The target is a DUF2200 domain-containing protein from the Terrabacteria group: MDAAIRWLTGFDDDALSYHLGAGITFAHFFAEARINPGTAKITGTVCGVRVETLEDPLMQQIRWLDKLVDELAKGRPLQKILRD

The starting binder is a nanobody, numbered sequentially along its chain: EVQLVESGGGLVQPGGSLRLSCAASGRGFSLYSMAWFRQAPGQEREFVAGISNIFGSTLYADSVRGRFTNSRDNSKNTLYLQMNSLRAEDTAVYYCAARTRIMTDDEPPPSDYSYWGQGTLVTVSS

The predicted pose of the binder on its target:
């Protein structure tokens, strides 16, 4: 899970541990992030909504993370999960 | 891929306490946001409490806030619900549920959960 979060947000291990431990909101968490441009390749549905059609940037960032976690749970290889 | 089994239900007097457990088997327990739902006879399943897979954020239904505590132990693959100050209206079958989606401030509907336990009955009666 941490590797997917680091890929999405640009956080290194220390930054990720800090933000996860600080009890911050998702809005603040993603405001500190440098979103990976490979997110343009993330498509498909999460809970019946196509992630590429979301207009709210915060909701889109949350749904990107949800998509990556779902793929991890389904056992998809990490190199296919991380859209480089 | 996760299998869930609830335990700890039983008969208790009003004002009493129970602790429910949800044992998970399978892989990747830490990848799941976990929740408790309950269903009384003739009612729809109702959200009780949830814990997110990320940040460990907790959410409680208004009817149980301050009385119930939801917790998880990833080293034991177990979700817990500590129920205090039980009331007759808490009588229901309690279900453990899991999904990979992050839990936000909104109470998710039962349809959002992919994995369910079989339930454990809690009866609060004098």
């Amino acid at each position: 899970m941490d590797a997917a979060i680091r890929w999405l947000t640009g956080f290194d291990d220390d930054a990720l541990s800090y933000h996860l431990g600080a009890g911050i909101t998702f809005a603040h968490f993603f405001a500190e992030a440098r979103i990976n441009p490979g997110t343009a390749k993330i498509t498909g549905t999460v809970c019946g909504v196509r992630v590429e059609t979301l207009e709210d940037p915060l909701m889109q960032q949350i749904r990107w993370l949800d998509k990556l976690v779902d793929e991890l749970a389904k056992g998809r290889p990490l190199q296919k999960i991380l859209r480089d | 891929e996760v299998q869930l089994v609830e335990s700890g239900g039983g008969l208790v007097q009003p004002g009493g306490s129970l602790r429910l457990s949800c044992a998970a088997s399978g892989r990747g327990f830490s990848l799941y946001s976990m929740a408790w739902f309950r269903q009384a006879p003739g009612q729809e399943r109702e959200f009780v409490a949830g814990i997110s897979n990320i940040f460990g954020s907790t959410l409680y239904a208004d009817s149980v806030r301050g009385r119930f505590t939801n917790s998880r132990d990833n080293s034991k693959n177990t979700l817990y619900l500590q129920m205090n100050s039980l009331r007759a209206e808490d009588t229901a079958v309690y279900y453990c549920a899991a999904r990979t989606r992050i839990m936000t401030d909104d109470e998710p509907p039962p349809s959002d959960y992919s994995y369910w336990g079989q339930g454990t009955l809690v009866t609060v009666s004098s």

All structures and binding outcomes here are predictions from computer models of the complex, not measurements.

## One position in each loop

What does Y32F + N53L + R101H do to the starting nanobody?

It is predicted to be deleterious, so the start remains the running best. The binder's Arg101 originally lies against the target's Val46, Cys47 and Asp66, while its Tyr32 and Asn53 only graze the surface. The variant cannot be placed reliably, which leaves the cause open.

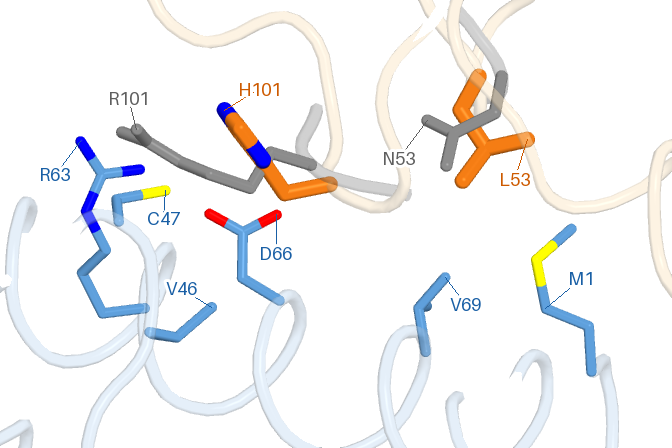
R101H and N53L, with old side chains gray, new ones orange and target residues blue, including Met1, Cys47 and Asp66. Throughout, dashed lines are the polar contacts of just the one model drawn; the discussion ignores those that don't recur across predictions.

## Leucine at 55

How does F55L + D112T fare?

It comes out far ahead in the prediction and becomes the running best. Like the phenylalanine before it, Leu55 in CDR2 nestles against the target's Leu20, Phe26 and Phe29; binder position 112 makes no lasting contact. The binder's Ile54 gains the target's Phe26 and its Ile102 gains Ile62, although its Thr100 loses packing against Asp70. A smaller side chain may seat better in this hydrophobic patch, but neither replacement is tested alone.

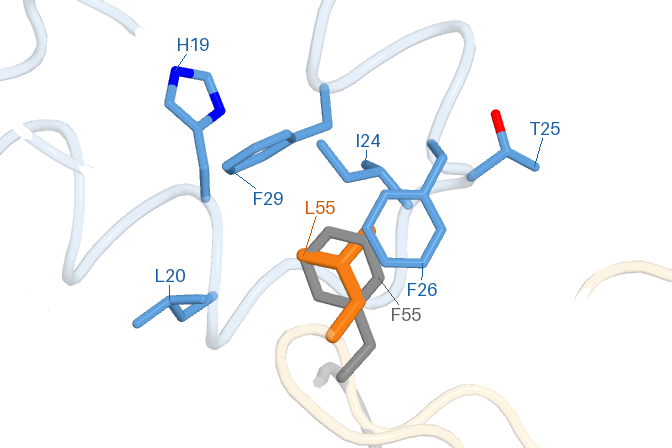
F55L beside the target's Leu20, Phe26 and Phe29.

## Tryptophan at 31

What happens with L31W + S52G + I54V?

The variant is predicted to bind more weakly than the running best. Trp31 in CDR1 keeps leucine's contacts with the target's Met1, Leu72 and Ala73 but misses Val69. In CDR2, the shorter Val54 loses the target's Met1 and Ile5, and Gly52 gives up a faint touch on Phe26. Thinner hydrophobic packing is a plausible cause.

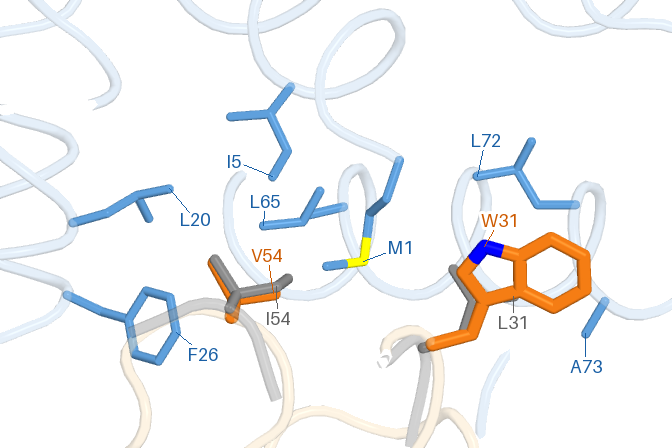
I54V and L31W near the target's Met1, Ile5, Leu65 and Leu72.

## Proline in CDR2

Does S30G + I54P + I102F help or hurt?

It is predicted to be very harmful. In the running best, Ile54 and Ile102 share the target's Phe26 and Leu65, and the backbone of Ile102 hydrogen-bonds to the target's Asp66. Proline could distort CDR2 and phenylalanine could crowd the site, but there is no dependable model to check this against.

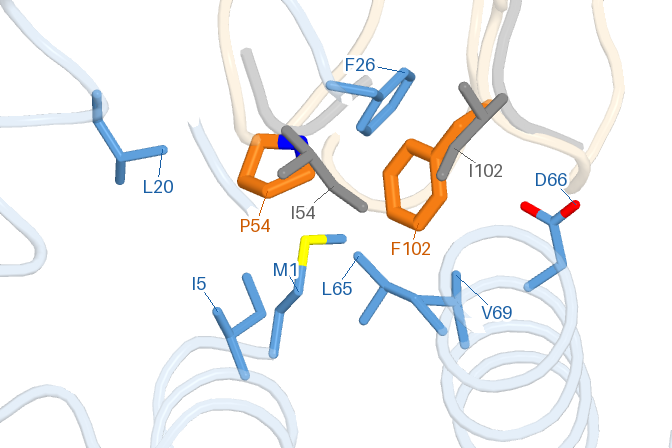
I102F and I54P with the target's Phe26, Leu65 and Asp66.

## Lysine at 101

Where does R27L + S52V + R101K land?

It comes out far behind in the prediction. Lysine keeps the charge of the binder's Arg101, which sits by the target's Cys47 and Asp66, and the other replaced residues have only glancing contacts. No clear binding arrangement emerges, and the old contacts do not explain so large a drop.

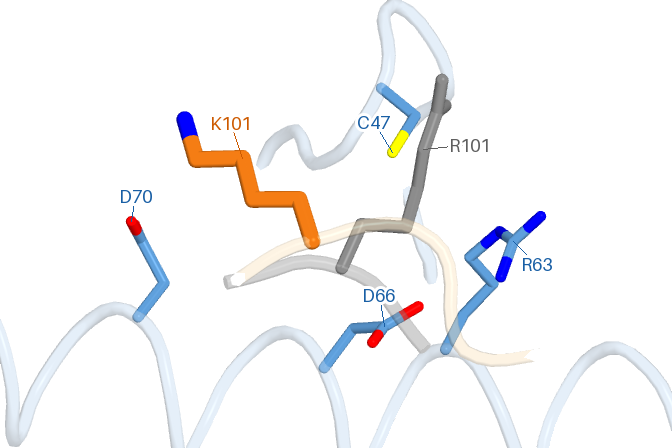
R101K among the target's Cys47, Arg63, Asp66 and Asp70.

## Two leucines and an aspartate

What is the effect of Y32L + I54L + R101D?

Binding is predicted to be much weaker. Aspartate at binder position 101 removes a positive charge near the target's Arg63 but could be repelled by its Asp66, while leucine reshapes the side chain facing the target's Met1 and Leu65. With the variant's placement uncertain, these are only possible causes.

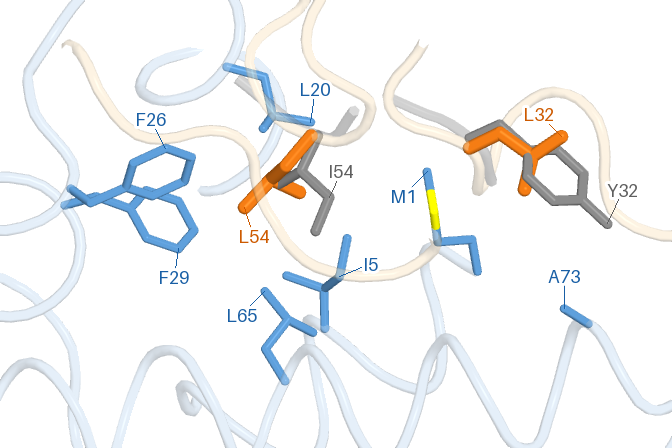
I54L and Y32L near the target's Met1, Phe26, Leu65 and Ala73.

## Three neighbors in CDR1

How does the model treat S30W + L31A + Y32H?

The set is predicted to be strongly deleterious, and no convincing complex forms. The binder's Leu31 covers the target's Met1, Val69, Leu72 and Ala73, whereas its two neighbors only skim the surface. Alanine is probably too short for that patch, though the other replacements may contribute.

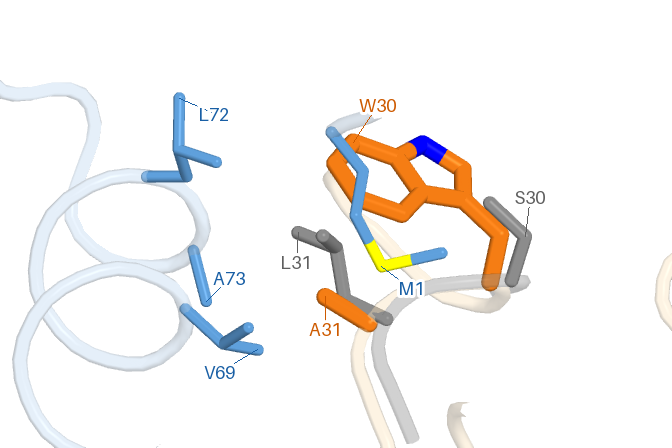
L31A and S30W by the target's Met1, Val69, Leu72 and Ala73.

## Tyrosine at 31

What comes of S30G + L31Y + R99I?

It is predicted to be beneficial, and all three replacements are carried forward. The binder's Tyr31 spans the same target residues as leucine, including Val69, and its Gly30 stays peripheral. In CDR3, Ile99 reaches the target's Cys47, where arginine had no stable contact, and Thr100 regains packing and a hydrogen bond with the target's Asp70. Either loop could supply the gain.

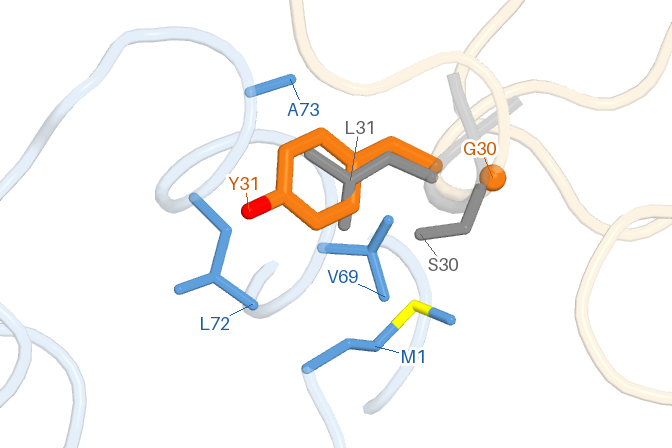
L31Y and S30G facing the target's Met1, Val69, Leu72 and Ala73.

## Glycine at 101

How does Y31F + R101G + T104D compare with the running best?

It comes out far behind in the prediction. The binder's Phe31 retains tyrosine's contacts, and its Asp104 meets the target's Phe26, an unpromising partner for a charge. Gly101 has no side chain and only brushes the target's Cys47 and Asp66. The CDR3 replacements therefore look the likelier causes.

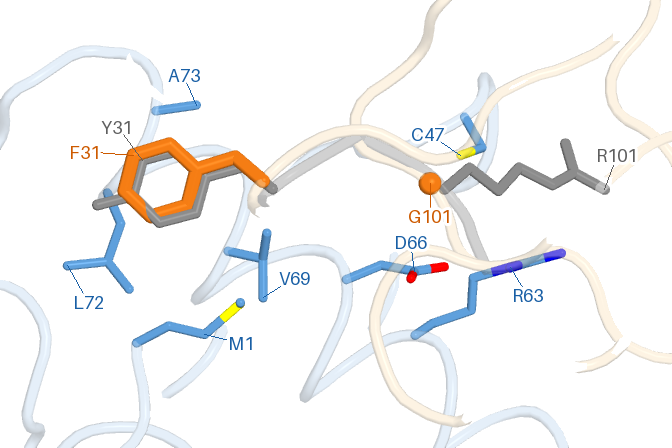
Y31F and R101G with the target's Met1, Cys47, Asp66 and Val69.

## Histidine beside aspartate

What follows from Y32N + T100H + R101D?

The combination is predicted to be very harmful. The binder's His100 keeps the hydrogen bond to the target's Asp70 but loses threonine's packing there, and its Asn32 slips off the target's Ala73. Asp101 still meets the target's Cys47 and Asp66, but puts two negative charges close together, which probably costs something.

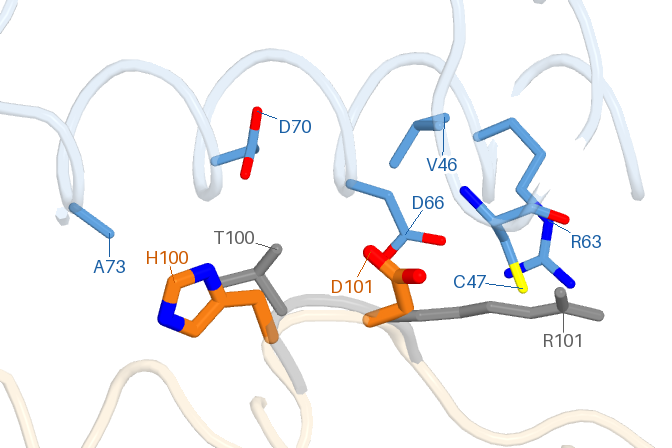
R101D and T100H near the target's Cys47, Asp66 and Asp70.

## Two smaller side chains

Is Y31A + N53S a gain or a loss?

The variant is predicted to bind much more weakly. It has no trustworthy modeled position, but the binder's Tyr31 covers a hydrophobic patch while its Asn53 only grazes the target's Phe26 and Val69. Both alanine variants at 31 thus suggest that this position needs bulk.

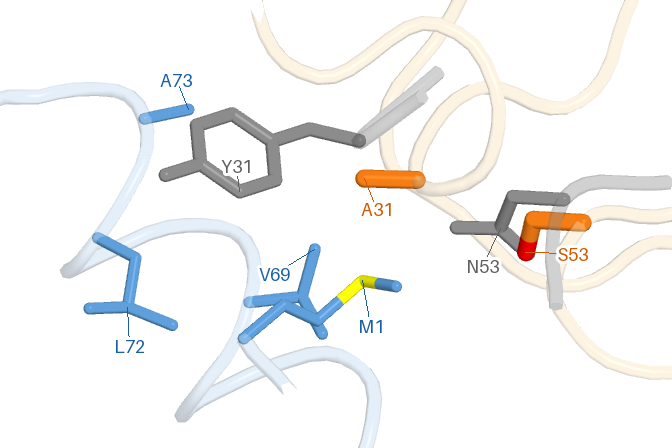
Y31A and N53S beside the target's Met1, Val69, Leu72 and Ala73.

## Two rings in CDR3

What does G30S + R101F + M103F change?

It is predicted to bind more tightly and becomes the running best. The binder's Phe101 rests against the target's Cys47, Val49 and Arg63, plausibly trading repulsion between arginines for favorable ring packing. That same Arg63 now hydrogen-bonds to the binder's Ile102 backbone and to Thr104, which also meets the target's Met59. The binder's restored Ser30 remains marginal and its Phe103 has no steady partner, though indirect effects are possible.

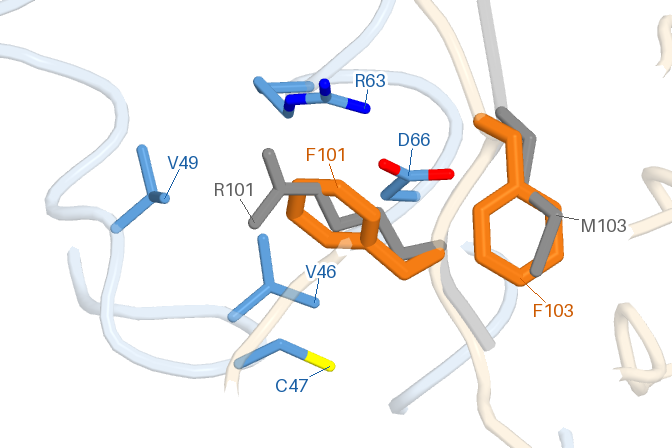
R101F and M103F with the target's Cys47, Val49 and Arg63.

## Positions 31, 100 and 102

How does Y31T + T100S + I102F turn out?

It is predicted to be highly deleterious, with no reliable docking. Threonine and serine shrink side chains that lean on the target's Val69 and Asp70, respectively. Phenylalanine may not fit where the binder's Ile102 sits among the target's Phe26, Ile62, Leu65 and Asp66, but the effects cannot be separated.

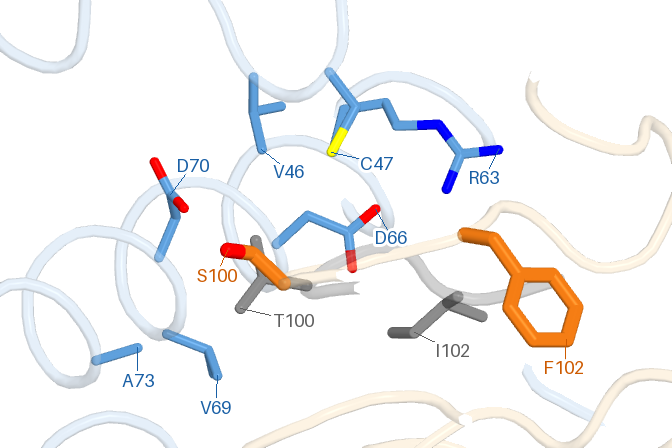
T100S and I102F, laid onto the earlier design's pose, near the target's Arg63, Asp66 and Asp70.

## Three positions in CDR2

What about I54V + L55I + S57W?

The prediction puts it far behind. The binder's Val54 keeps its partners and its Trp57 adds packing against the target's Phe26, but Ile55 no longer reaches the target's Leu20, perhaps because isoleucine branches closer to the backbone. The hydrogen bond from binder Thr104 to target Arg63 also disappears.

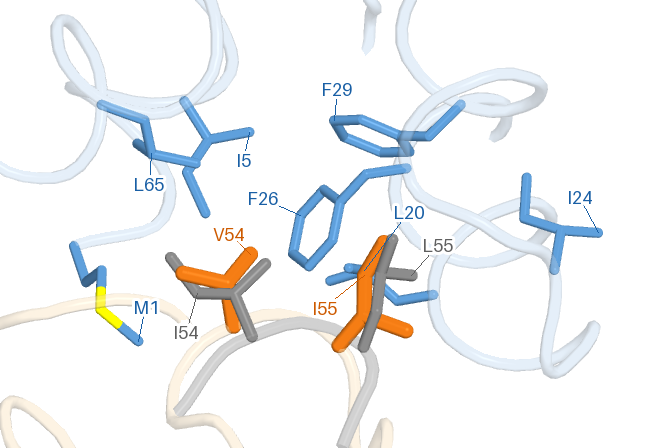
I54V and L55I among the target's Leu20, Phe26, Phe29 and Leu65.

## Phenylalanine at 55

Which way does S30N + L55F move the design?

It is predicted to be harmful. The binder's Asn30 skims the target's Met1 as serine did, and its Phe55 keeps leucine's partners while adding the target's Ile24. The contacts alone do not explain the decline, but it agrees with the earlier variant in which leucine replaced phenylalanine.

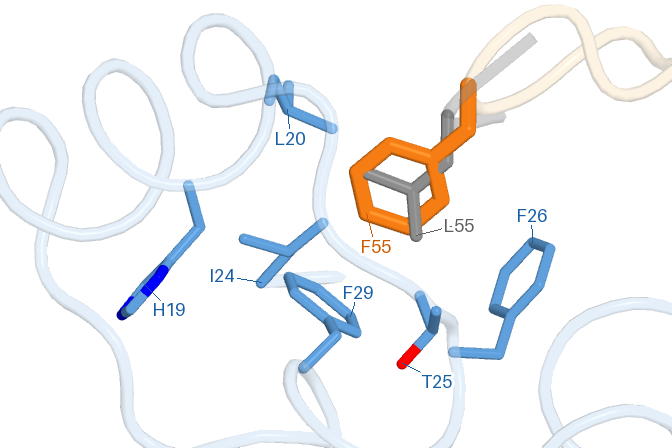
L55F against the target's Leu20, Ile24, Phe26 and Phe29.

## Leucine at 54

What results from Y32Q + I54L?

Much weaker binding is predicted. The binder's Leu54 leaves the target's Met1 for Phe29 and Phe30, and its Gln32 only brushes the target's Ala73, where tyrosine now sits closely. Binder Thr104 loses its hydrogen bond to target Arg63, and binder Thr112 loses a contact it has acquired with target Cys47, suggesting a shift across the interface.

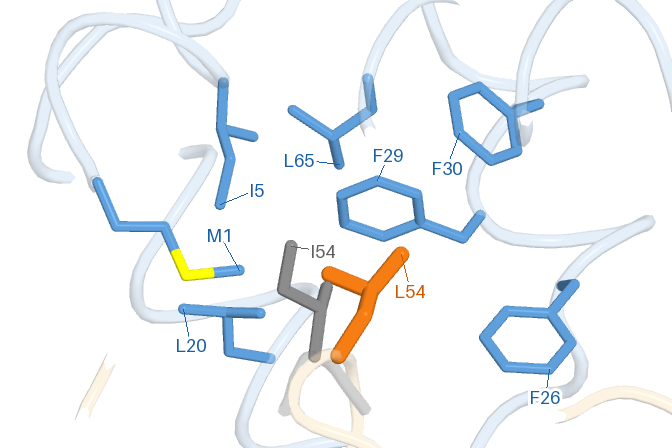
I54L near the target's Met1, Phe26, Phe29 and Phe30.

## Two valines in CDR3

How does trimming two side chains with I99V + I102V play out?

It is predicted to be strongly deleterious. The binder's Val99 loses the target's Cys47. Its Val102 keeps the target's Phe26 and the backbone hydrogen bond to Asp66, but loses its other packing and the bond to Arg63. The binder's Phe101 moves from Arg63 toward the target's Val46 and Asp66, and the Thr104 hydrogen bond goes too. Isoleucine's extra reach appears to help seat the loop.

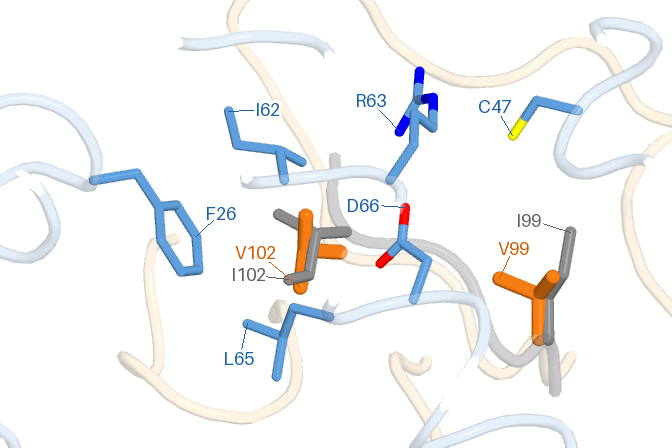
I102V and I99V with the target's Phe26, Cys47, Ile62 and Leu65.

## The resulting design

The overall best carries L31Y + F55L + R99I + R101F + M103F + D112T and comes out far ahead of the start in the prediction: EVQLVESGGGLVQPGGSLRLSCAASGRGFSYYSMAWFRQAPGQEREFVAGISNILGSTLYADSVRGRFTNSRDNSKNTLYLQMNSLRAEDTAVYYCAAITFIFTDDEPPPSTYSYWGQGTLVTVSS

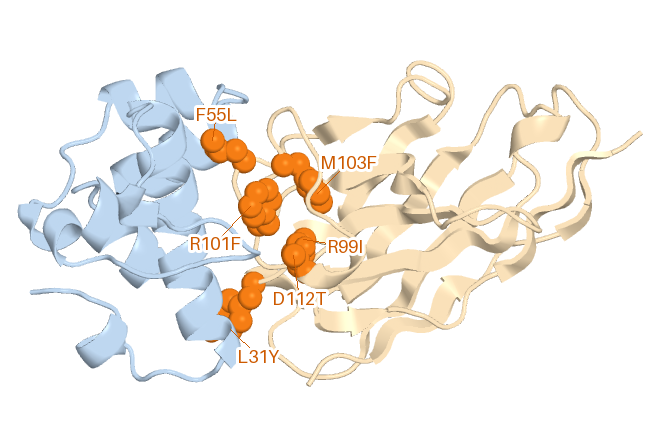
The whole final complex, target pale blue and binder pale orange, with side chains that differ from the start as orange spheres.

What does this target want from a binder?

The predictions favor closely fitted hydrophobic side chains: tyrosine at 31 over the target's Met1, Val69, Leu72 and Ala73, leucine at 55 against its Leu20, Phe26 and Phe29, and isoleucines at 54 and 102 around its Phe26 and Leu65. Near the target's Cys47, they favor isoleucine at 99 and phenylalanine at 101 over arginines. Hydrogen bonds complete the modeled interface, from binder Thr100 to target Asp70, from Thr104 to Arg63, and from the Ile102 backbone to Arg63 and Asp66.

Because replacements always come in groups, each preference is an inference. The predictions argue against small residues at 31, glycine or charge at 101, and replacing Tyr32, Ile54 or Ile102, even with close chemical relatives.